The target is a VOC domain-containing protein from Oceanobacillus, or possibly one domain of it: MQFHHIAIEVTDLERSQKFYQLMFDLDVEQYLTFMDEQIVFLKRKEWRLELIQPSSPPSHSPHVHICFQVNNMKETIIYLKSLQIVPIEGPYEISNGWKSIFYEGPDQEIIELLQIKNM

The starting design is an 80-residue minibinder: NNGMTLEEKIEMAGFAMAVLVMDAGKQVKAAKTKEEKQKIVKRYNSMFSLIMLDIFADGGKEVKKEFLKAFKKEMEKLLQ

Predicted starting complex, target first:
Amino acid sequence: MQFHHIAIEVTDLERSQKFYQLMFDLDVEQYLTFMDEQIVFLKRKEWRLELIQPSSPPSHSPHVHICFQVNNMKETIIYLKSLQIVPIEGPYEISNGWKSIFYEGPDQEIIELLQIKNM
Amino acid sequence: NNGMTLEEKIEMAGFAMAVLVMDAGKQVKAAKTKEEKQKIVKRYNSMFSLIMLDIFADGGKEVKKEFLKAFKKEMEKLLQ
């Protein structure tokens, strides 16, 4: 398991991208669209920030989640299920070939597990 | 094997701390009750701890302890 990124929901993707690129000296890694959400990954060296603009303004405070990369999604799901830990969303296949799944921690933490196709 | 040096681990931990402290501040400021603020702080402490456990899994335990302590201190400031 390896830390991959932090994700933040934002109300204005271009404004937030400009802010975080200046604050952390980040480059654009890629743009994605997923279920009508606009996404940008900002990167410097080994660390990533994902900014997510939902298709409509949220009625509540923006959410954050953390993401860890796994080598084998199926084995990880089976292992976590043996510990009585079940996902809250997914598994999903992303347009870039990635596989994603979401869990909720005991303090309502949102935790993404990510399998990259090239692993 | 991620191959990160201690210096690279420190840089990644500092990034995670900066982002999570800033976002926690936004969430706490928007919260309406002290109970909601306490839940937010607990959630952000847990998220940061999970990141620190992974980044420092293979070394740098003293630096990890310093980051965890600093983060907890920032979260305590938000509740004041």
């Amino acid at each position: 398991m390896q830390f991959h990124h932090i994700a933040i929901e934002v109300t204005d993707l271009e404004r937030s991208q400009k802010f975080y690129q200046l604050m952390f000296d980040l480059d654009v890694e890629q743009y994605l669209t997923f279920m009508d959400e606009q996404i940008v990954f900002l990167k410097r060296k080994e660390w990533r920030l994902e900014l997510i603009q939902p298709s409509s303004p949220p009625s509540h405070s923006p959410h954050v989640h953390i993401c860890f990369q796994v080598n084998n999604m199926k084995e990880t799901i089976i292992y976590l299920k043996s510990l009585q830990i079940v996902p809250i969303e997914g598994p999903y296949e992303i347009s870039n070939g990635w596989k994603s799944i979401f869990y909720e921690g005991p303090d309502q933490e949102i935790i993404e597990l990510l399998q990259i196709k090239n692993m | 094997n991620n191959g990160m040096t201690l210096e690279e681990k420190i840089e990644m931990a500092g990034f995670a701390m900066a982002v999570l402290v800033m976002d926690a501040g936004k969430q706490v400021k928007a919260a309406k009750t002290k109970e909601e603020k306490q839940k937010i702080v607990k959630r952000y402490n847990s998220m940061f701890s999970l990141i620190m456990l992974d980044i420092f899994a293979d070394g740098g335990k003293e630096v990890k302890k310093e980051f965890l302590k600093a983060f907890k201190k920032e979260m305590e400031k938000l509740l004041q």

The site is largely hydrophobic. The target's strands supply Phe3, Ile6, Ile8, Trp47, Val64, Ile66, Phe68 and Ile111, with Phe19, Tyr20, Met23 and Phe24 in a helical stretch alongside. Its charged residues include Lys45, Glu46, Asp107 and Glu109. Two binder helices lie against this surface. All structures and binding outcomes here are computed, not measured. Each trial edits the parent sequence, meaning the best binder so far, and is compared with it.

Trial 1 combines Leu20Val and Lys42Trp. Leu20, in the first helix, touches target Ile6, while Lys42, in the second, forms a salt bridge with target Asp107. With these edits, predicted binding comes out far weaker, and no reliable pose emerges. Valine may fall short of Ile6, or tryptophan may be too bulky.

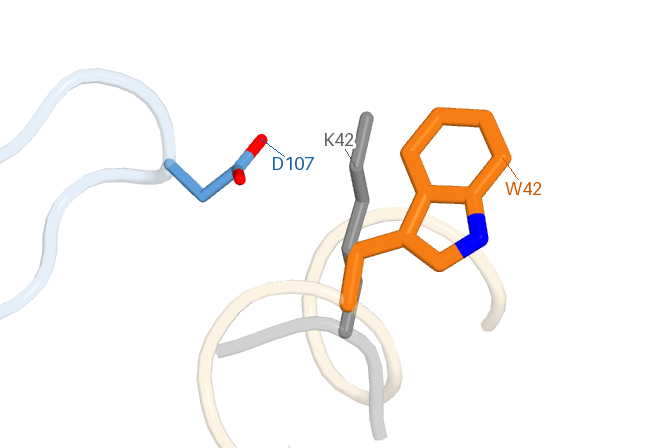
Lys42Trp beside target Asp107, with the old side chain gray, the new one orange and target residues blue. In every panel, a dashed line is a polar contact in that particular model; the text follows the consensus of the predictions, so the two can differ.

Trial 2, Lys42Asp, reverses the charge facing target Asp107. Probably, it leaves the binder holding the target about as tightly, so the parent sequence stands. Asp42 sits near a like charge, and binder Ser46 moves its hydrogen bond from target Glu109 to Asp107. The salt bridge appears dispensable.

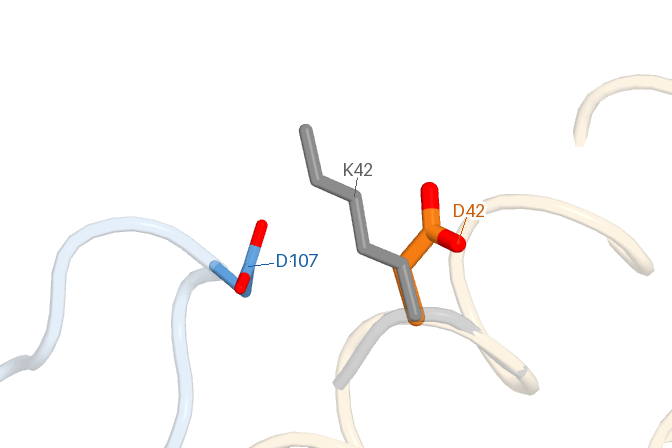
Lys42Asp beside target Asp107.

Trial 3 makes Met12Leu, Phe15Thr and Ala18Asp along the first helix. Met12 touches target Phe3, Glu46 and Trp47; Phe15 lies against Phe24, Trp47, Arg48 and Leu49; Ala18 meets Phe24. For this variant, predicted affinity falls, and its placement is uncertain. Losing an aromatic ring and putting a charge beside target Phe24 are both plausible costs.

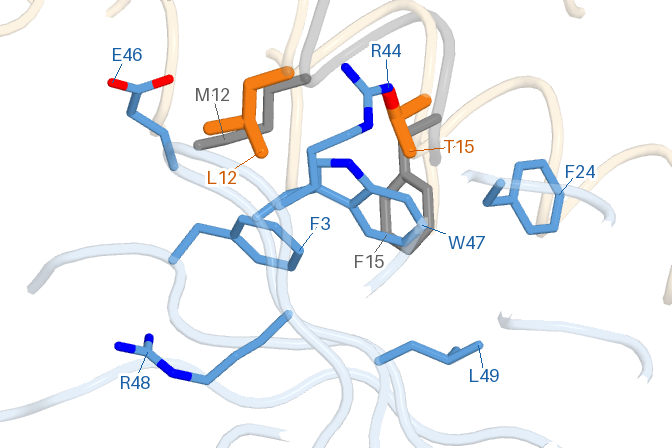
Phe15Thr and Met12Leu with target Phe3, Phe24, Trp47 and Leu49.

Trial 4 brings together Glu11Gln, Leu20Tyr and Gln27Lys. Glu11 pairs with target Lys45 and rests on Trp47, Leu20 touches Ile6, and Gln27 has no steady partner. Modelled binding worsens greatly, with no dependable pose. Tyrosine may crowd target Ile6, though the edits cannot be separated.

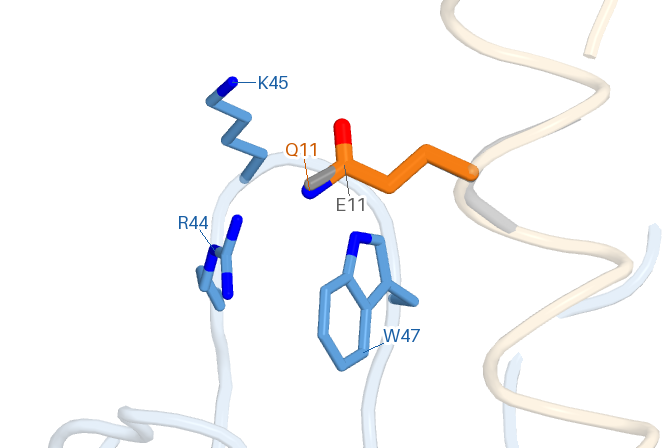
Glu11Gln, overlaid on the parent pose, with target Lys45 and Trp47.

Trial 5, Val19Trp, enlarges a first-helix residue nestled among target Ile6, Ile8 and Phe24. The prediction, in short, is worse binding. The binder finds no convincing position, probably because a space suited to valine cannot hold an indole ring.

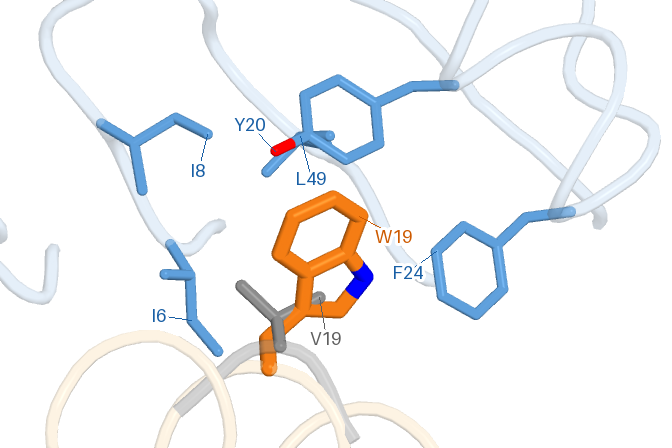
Val19Trp among target Ile6, Ile8 and Phe24.

Trial 6 makes Asn2His in the opening loop, and Tyr44Leu and Leu50Val in the second helix. Asn2 touches target Gln2, Tyr44 touches Val64, and Leu50 meets Ile66 and Ile111. The model says these edits weaken the interface, and its pose is doubtful. The smaller side chains at 44 and 50 may leave hydrophobic surface uncovered.

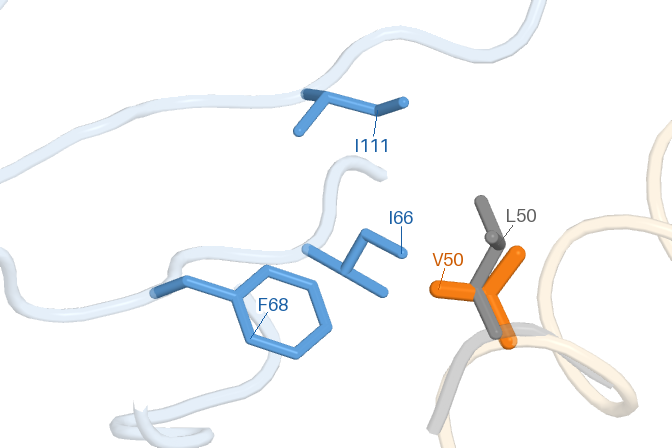
Leu50Val with target Ile66, Phe68 and Ile111.

Trial 7 is Asp54Phe, in the second helix. Asp54 contacts target Gln2, Phe3 and Phe68 and hydrogen-bonds to the Phe3 backbone. With Asp54Phe, predicted binding comes out about equal, and the edit is not kept. The ring rests on target Met1 and Phe68, while binder Asn1 reaches Gln2 and Phe3 and takes up the backbone hydrogen bond. Gains and losses seem to cancel.

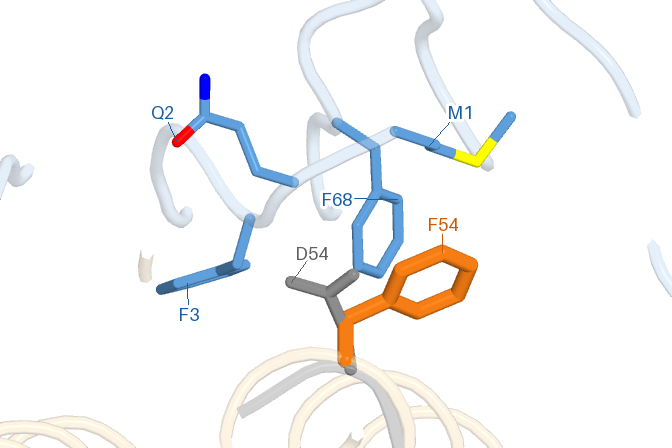
Asp54Phe with target Met1, Gln2, Phe3 and Phe68.

Trial 8 combines Glu11Leu, Phe15Leu and Asp54Gln. These alter the salt bridge to target Lys45, the ring against Phe24 and Trp47, and the hydrogen-bond partner of Phe3. The edits are predicted to leave the binder holding less tightly, in no well-defined pose. One possible cause is that leucine fills less space than Phe15.

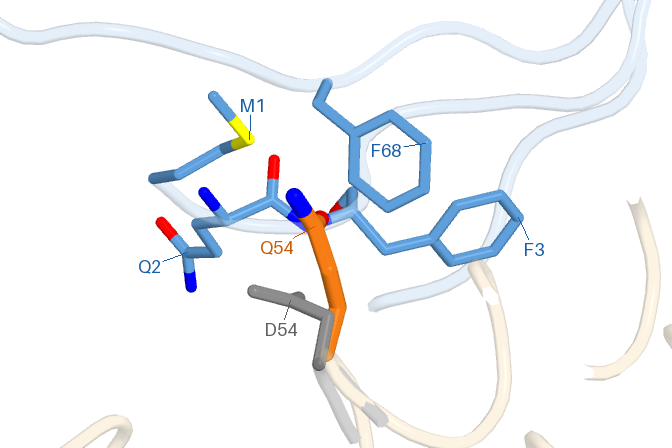
Asp54Gln, overlaid on the parent pose, with target Gln2, Phe3 and Phe68.

Trial 9 makes Glu11Tyr and Phe15Val, both facing target Trp47, and Arg43His, where the second-helix arginine lies along target Asp107, Gln108 and Glu109. For this variant, computed affinity falls steeply and the pose is unreliable. Position 15 shrinks again, and histidine lacks arginine's reach and steady positive charge near acidic residues; either could contribute.

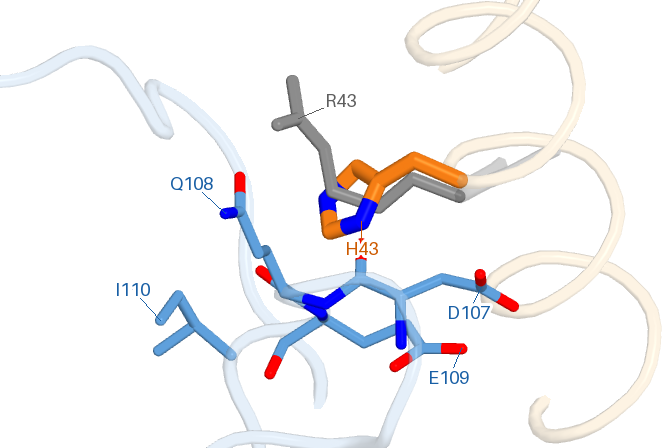
Arg43His beside target Asp107, Gln108 and Glu109.

Trial 10 pairs Gln27Ile, at a position without a steady contact, with Leu50Lys, at one covering target Ile66 and Ile111. Predicted binding worsens, and the binder cannot be placed with confidence. Burying a charge against isoleucines is the likelier cause.

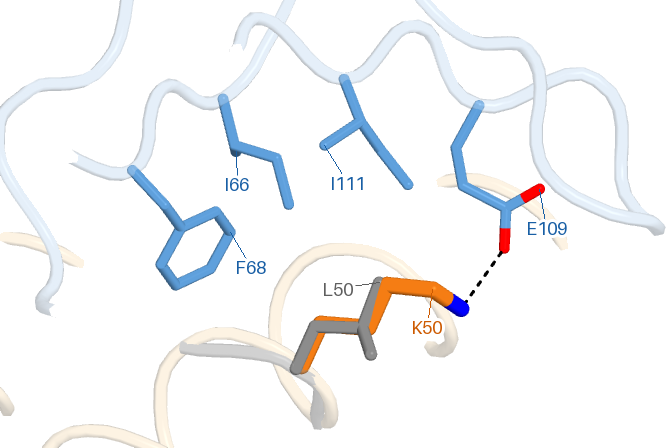
Leu50Lys with target Ile66, Phe68, Glu109 and Ile111.

Trial 11 makes Arg43Lys and Ser46Arg. Arg43 lies along target residues 107 to 109, and Ser46 hydrogen-bonds to Glu109. In brief, worse binding is expected, and no clear pose results. Added positive charge ought to suit this acidic patch, so shape may matter more, with arginine perhaps too large at 46.

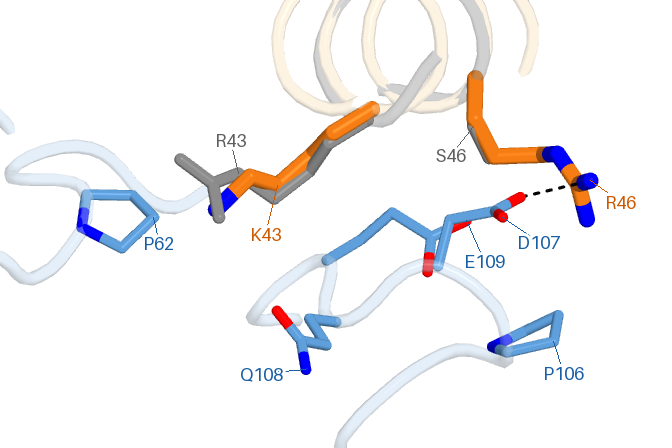
Arg43Lys and Ser46Arg near target Asp107, Gln108 and Glu109.

Trial 12 combines Glu11Asn, Ala18Glu and Leu20Val, whose original side chains meet target Lys45 and Trp47, Phe24, and Ile6, respectively. The model says they weaken the interface severely, leaving the pose unresolved. The variant repeats two suspect changes, a charge beside target Phe24 and a shorter residue at 20.

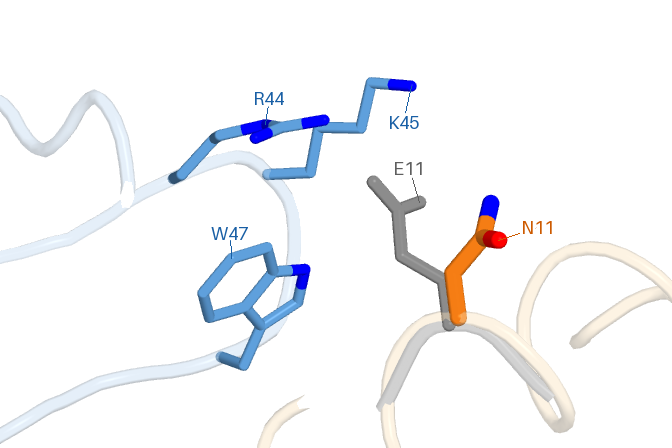
Glu11Asn, overlaid on the parent pose, with target Lys45 and Trp47.

Trial 13 pairs Asn1Gln with Met12Leu. Asn1 has no steady contact, and Met12 touches target Phe3, Glu46 and Trp47. With these edits, predicted binding comes out stronger, and both enter the parent sequence. Gln1 only grazes target Gln2, while Leu12 keeps Phe3 and Trp47 but leaves Glu46. Leucine, less flexible than methionine, may sit better against the rings, though neither edit is tested alone.

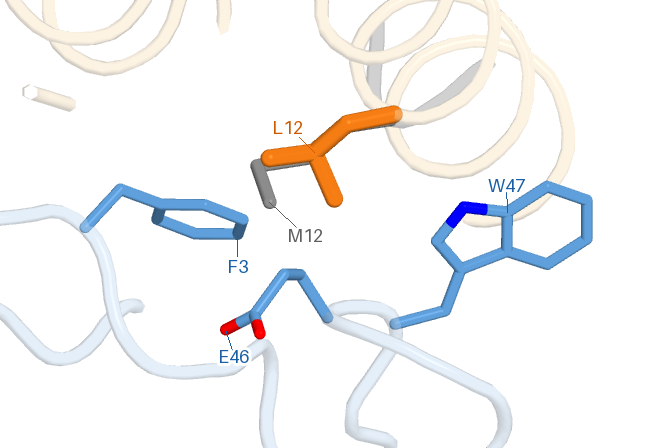
Met12Leu with target Phe3, Glu46 and Trp47.

Trial 14, Asp54Ser, changes the residue that touches target Gln2 and Phe68 and bonds to the Phe3 backbone. It probably leaves the binder holding more tightly, and is carried forward. Ser54 hydrogen-bonds to the backbone of both target Met1 and Phe3 and still touches Phe68, which binder Leu50 now reaches too. A small, uncharged hydroxyl seems to serve the backbone while allowing closer hydrophobic packing.

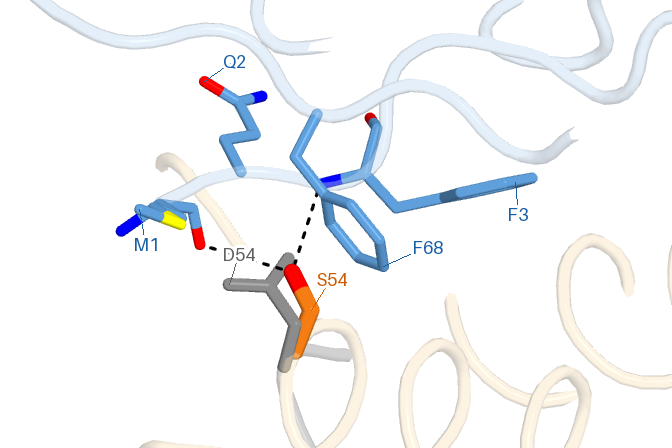
Asp54Ser with target Met1, Gln2, Phe3 and Phe68.

Trial 15 makes Asn2Leu and Met4Phe in the opening loop. Asn2 now has no steady partner, and Met4 just brushes target Glu46. For this variant, predicted affinity falls. Leu2 skims target Gln2 and Phe4 lies against Glu46. These contacts do not explain the loss, although polar partners offer hydrophobic groups little.

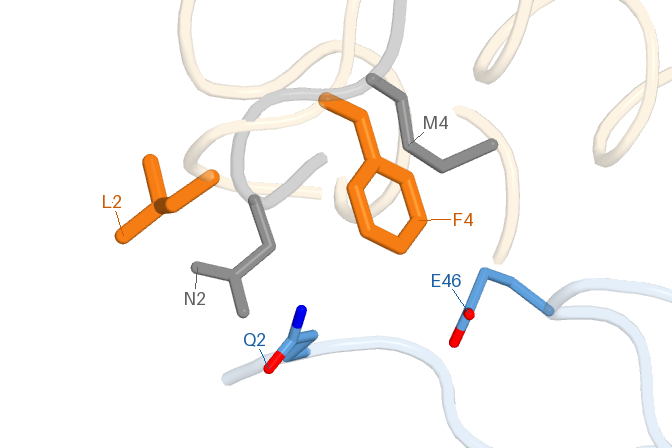
Met4Phe and Asn2Leu with target Gln2 and Glu46.

Trial 16 combines Asp23Val and Ala30Gln in the first helix with Lys42Asn in the second. Asp23 lies against target Ile8, Ala30 has no steady contact, and Lys42 pairs with Asp107. Modelled binding improves greatly, and all three edits join the parent sequence. Val23 touches target Ile8 and Val64, Gln30 remains without a partner, and Asn42 scarcely reaches Asp107. Binder Gln27 and Met47 lose touch with target His63 and Val64, respectively. Replacing a carboxylate with a hydrocarbon on a hydrophobic patch is the most plausible reason for the gain, but no variant isolates it.

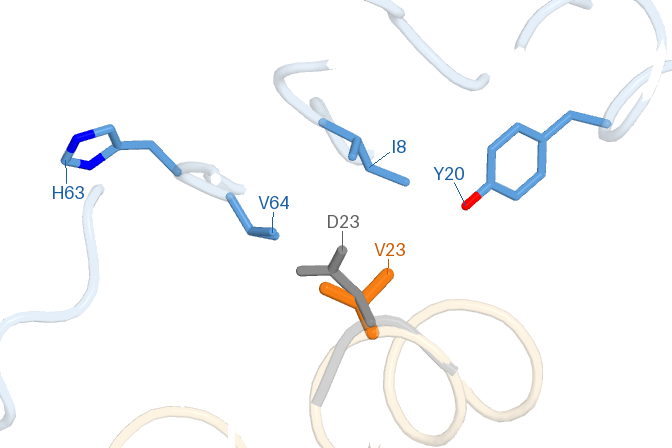
Asp23Val with target Ile8, Tyr20, His63 and Val64.

Trial 17 makes Glu11Gln and Ser46Met. Glu11 still pairs with target Lys45 and rests on Trp47, and Ser46 touches Glu109. The forecast, in short, is worse binding. Gln11 keeps Trp47 but loses the salt bridge, and Met46 lies on Glu109. Binder Leu12 and Asn42 settle against target Glu46 and Asp107. The lost charge pair or the added bulk at 46 could be responsible.

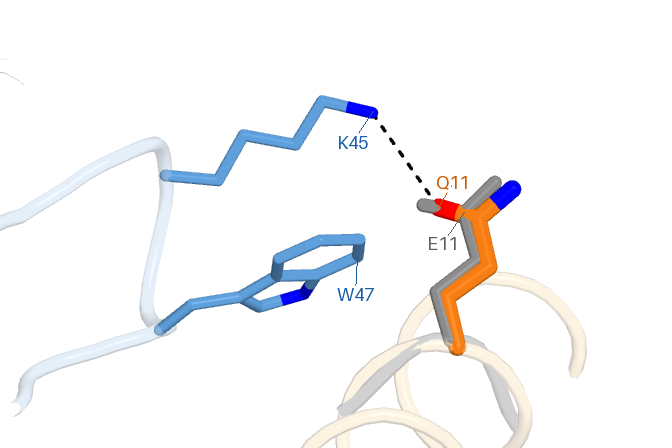
Glu11Gln with target Lys45 and Trp47.

Trial 18 pairs Glu11Gln, again changing the partner of target Lys45 and Trp47, with Gln1Asn, where the glutamine only grazes target Gln2. The model says these edits leave the interface about as strong, so the parent sequence stands. Asn1 rests on target Gln2, Gln11 on Trp47, and binder Leu12 regains Glu46. Unless those contacts compensate, the salt bridge matters little, which points to Ser46Met as the cost in trial 17.

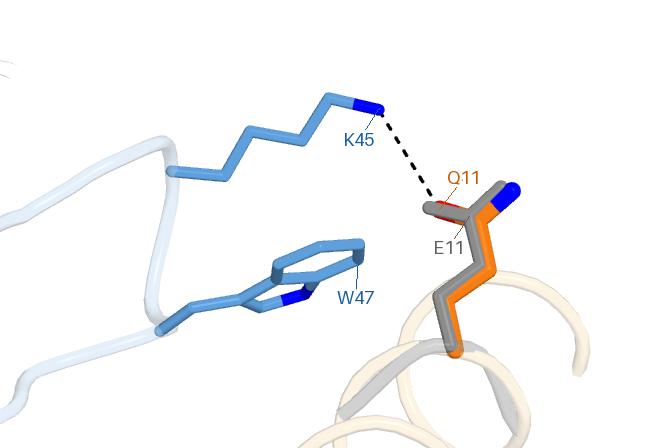
Glu11Gln beside target Lys45 and Trp47.

The best design comes from trial 16 and carries Asn1Gln, Met12Leu, Asp23Val, Ala30Gln, Lys42Asn and Asp54Ser. It is predicted to bind far better than the starting design, with a confidently modelled interface.

Its sequence is: QNGMTLEEKIELAGFAMAVLVMVAGKQVKQAKTKEEKQKIVNRYNSMFSLIMLSIFADGGKEVKKEFLKAFKKEMEKLLQ

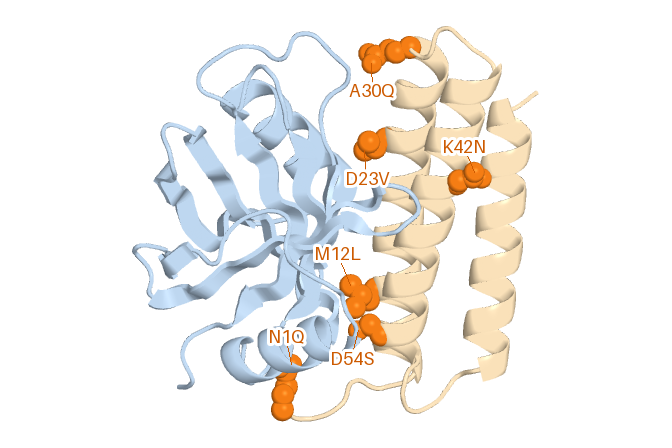
The final complex, with the target pale blue, the binder pale orange and side chains that differ from the start as orange spheres.

The predictions favor a closely fitted hydrophobic face on both binder helices. On the first, Leu12 and Phe15 cover target Phe3, Phe24 and Trp47, with small Ala18 beside Phe24. Val19, Leu20 and Val23 cover target Ile6, Ile8 and Val64, and Met22 meets the target's helix. On the second, Tyr44, Met47, Leu50 and Ile51 continue across target Val64, Ile66, Phe68 and Ile111. At the edges, the predictions favor serine at 54 for the target's N-terminal backbone, and arginine at 43 with a small residue at 46 near target Glu109. The salt bridges from positions 11 and 42 appear optional.

The predictions argue against tryptophan at 19 and, less firmly because these edits came in groups, against shrinking Phe15 or Leu50, replacing Leu20, enlarging Ser46, or placing a charge at 18, 23 or 50.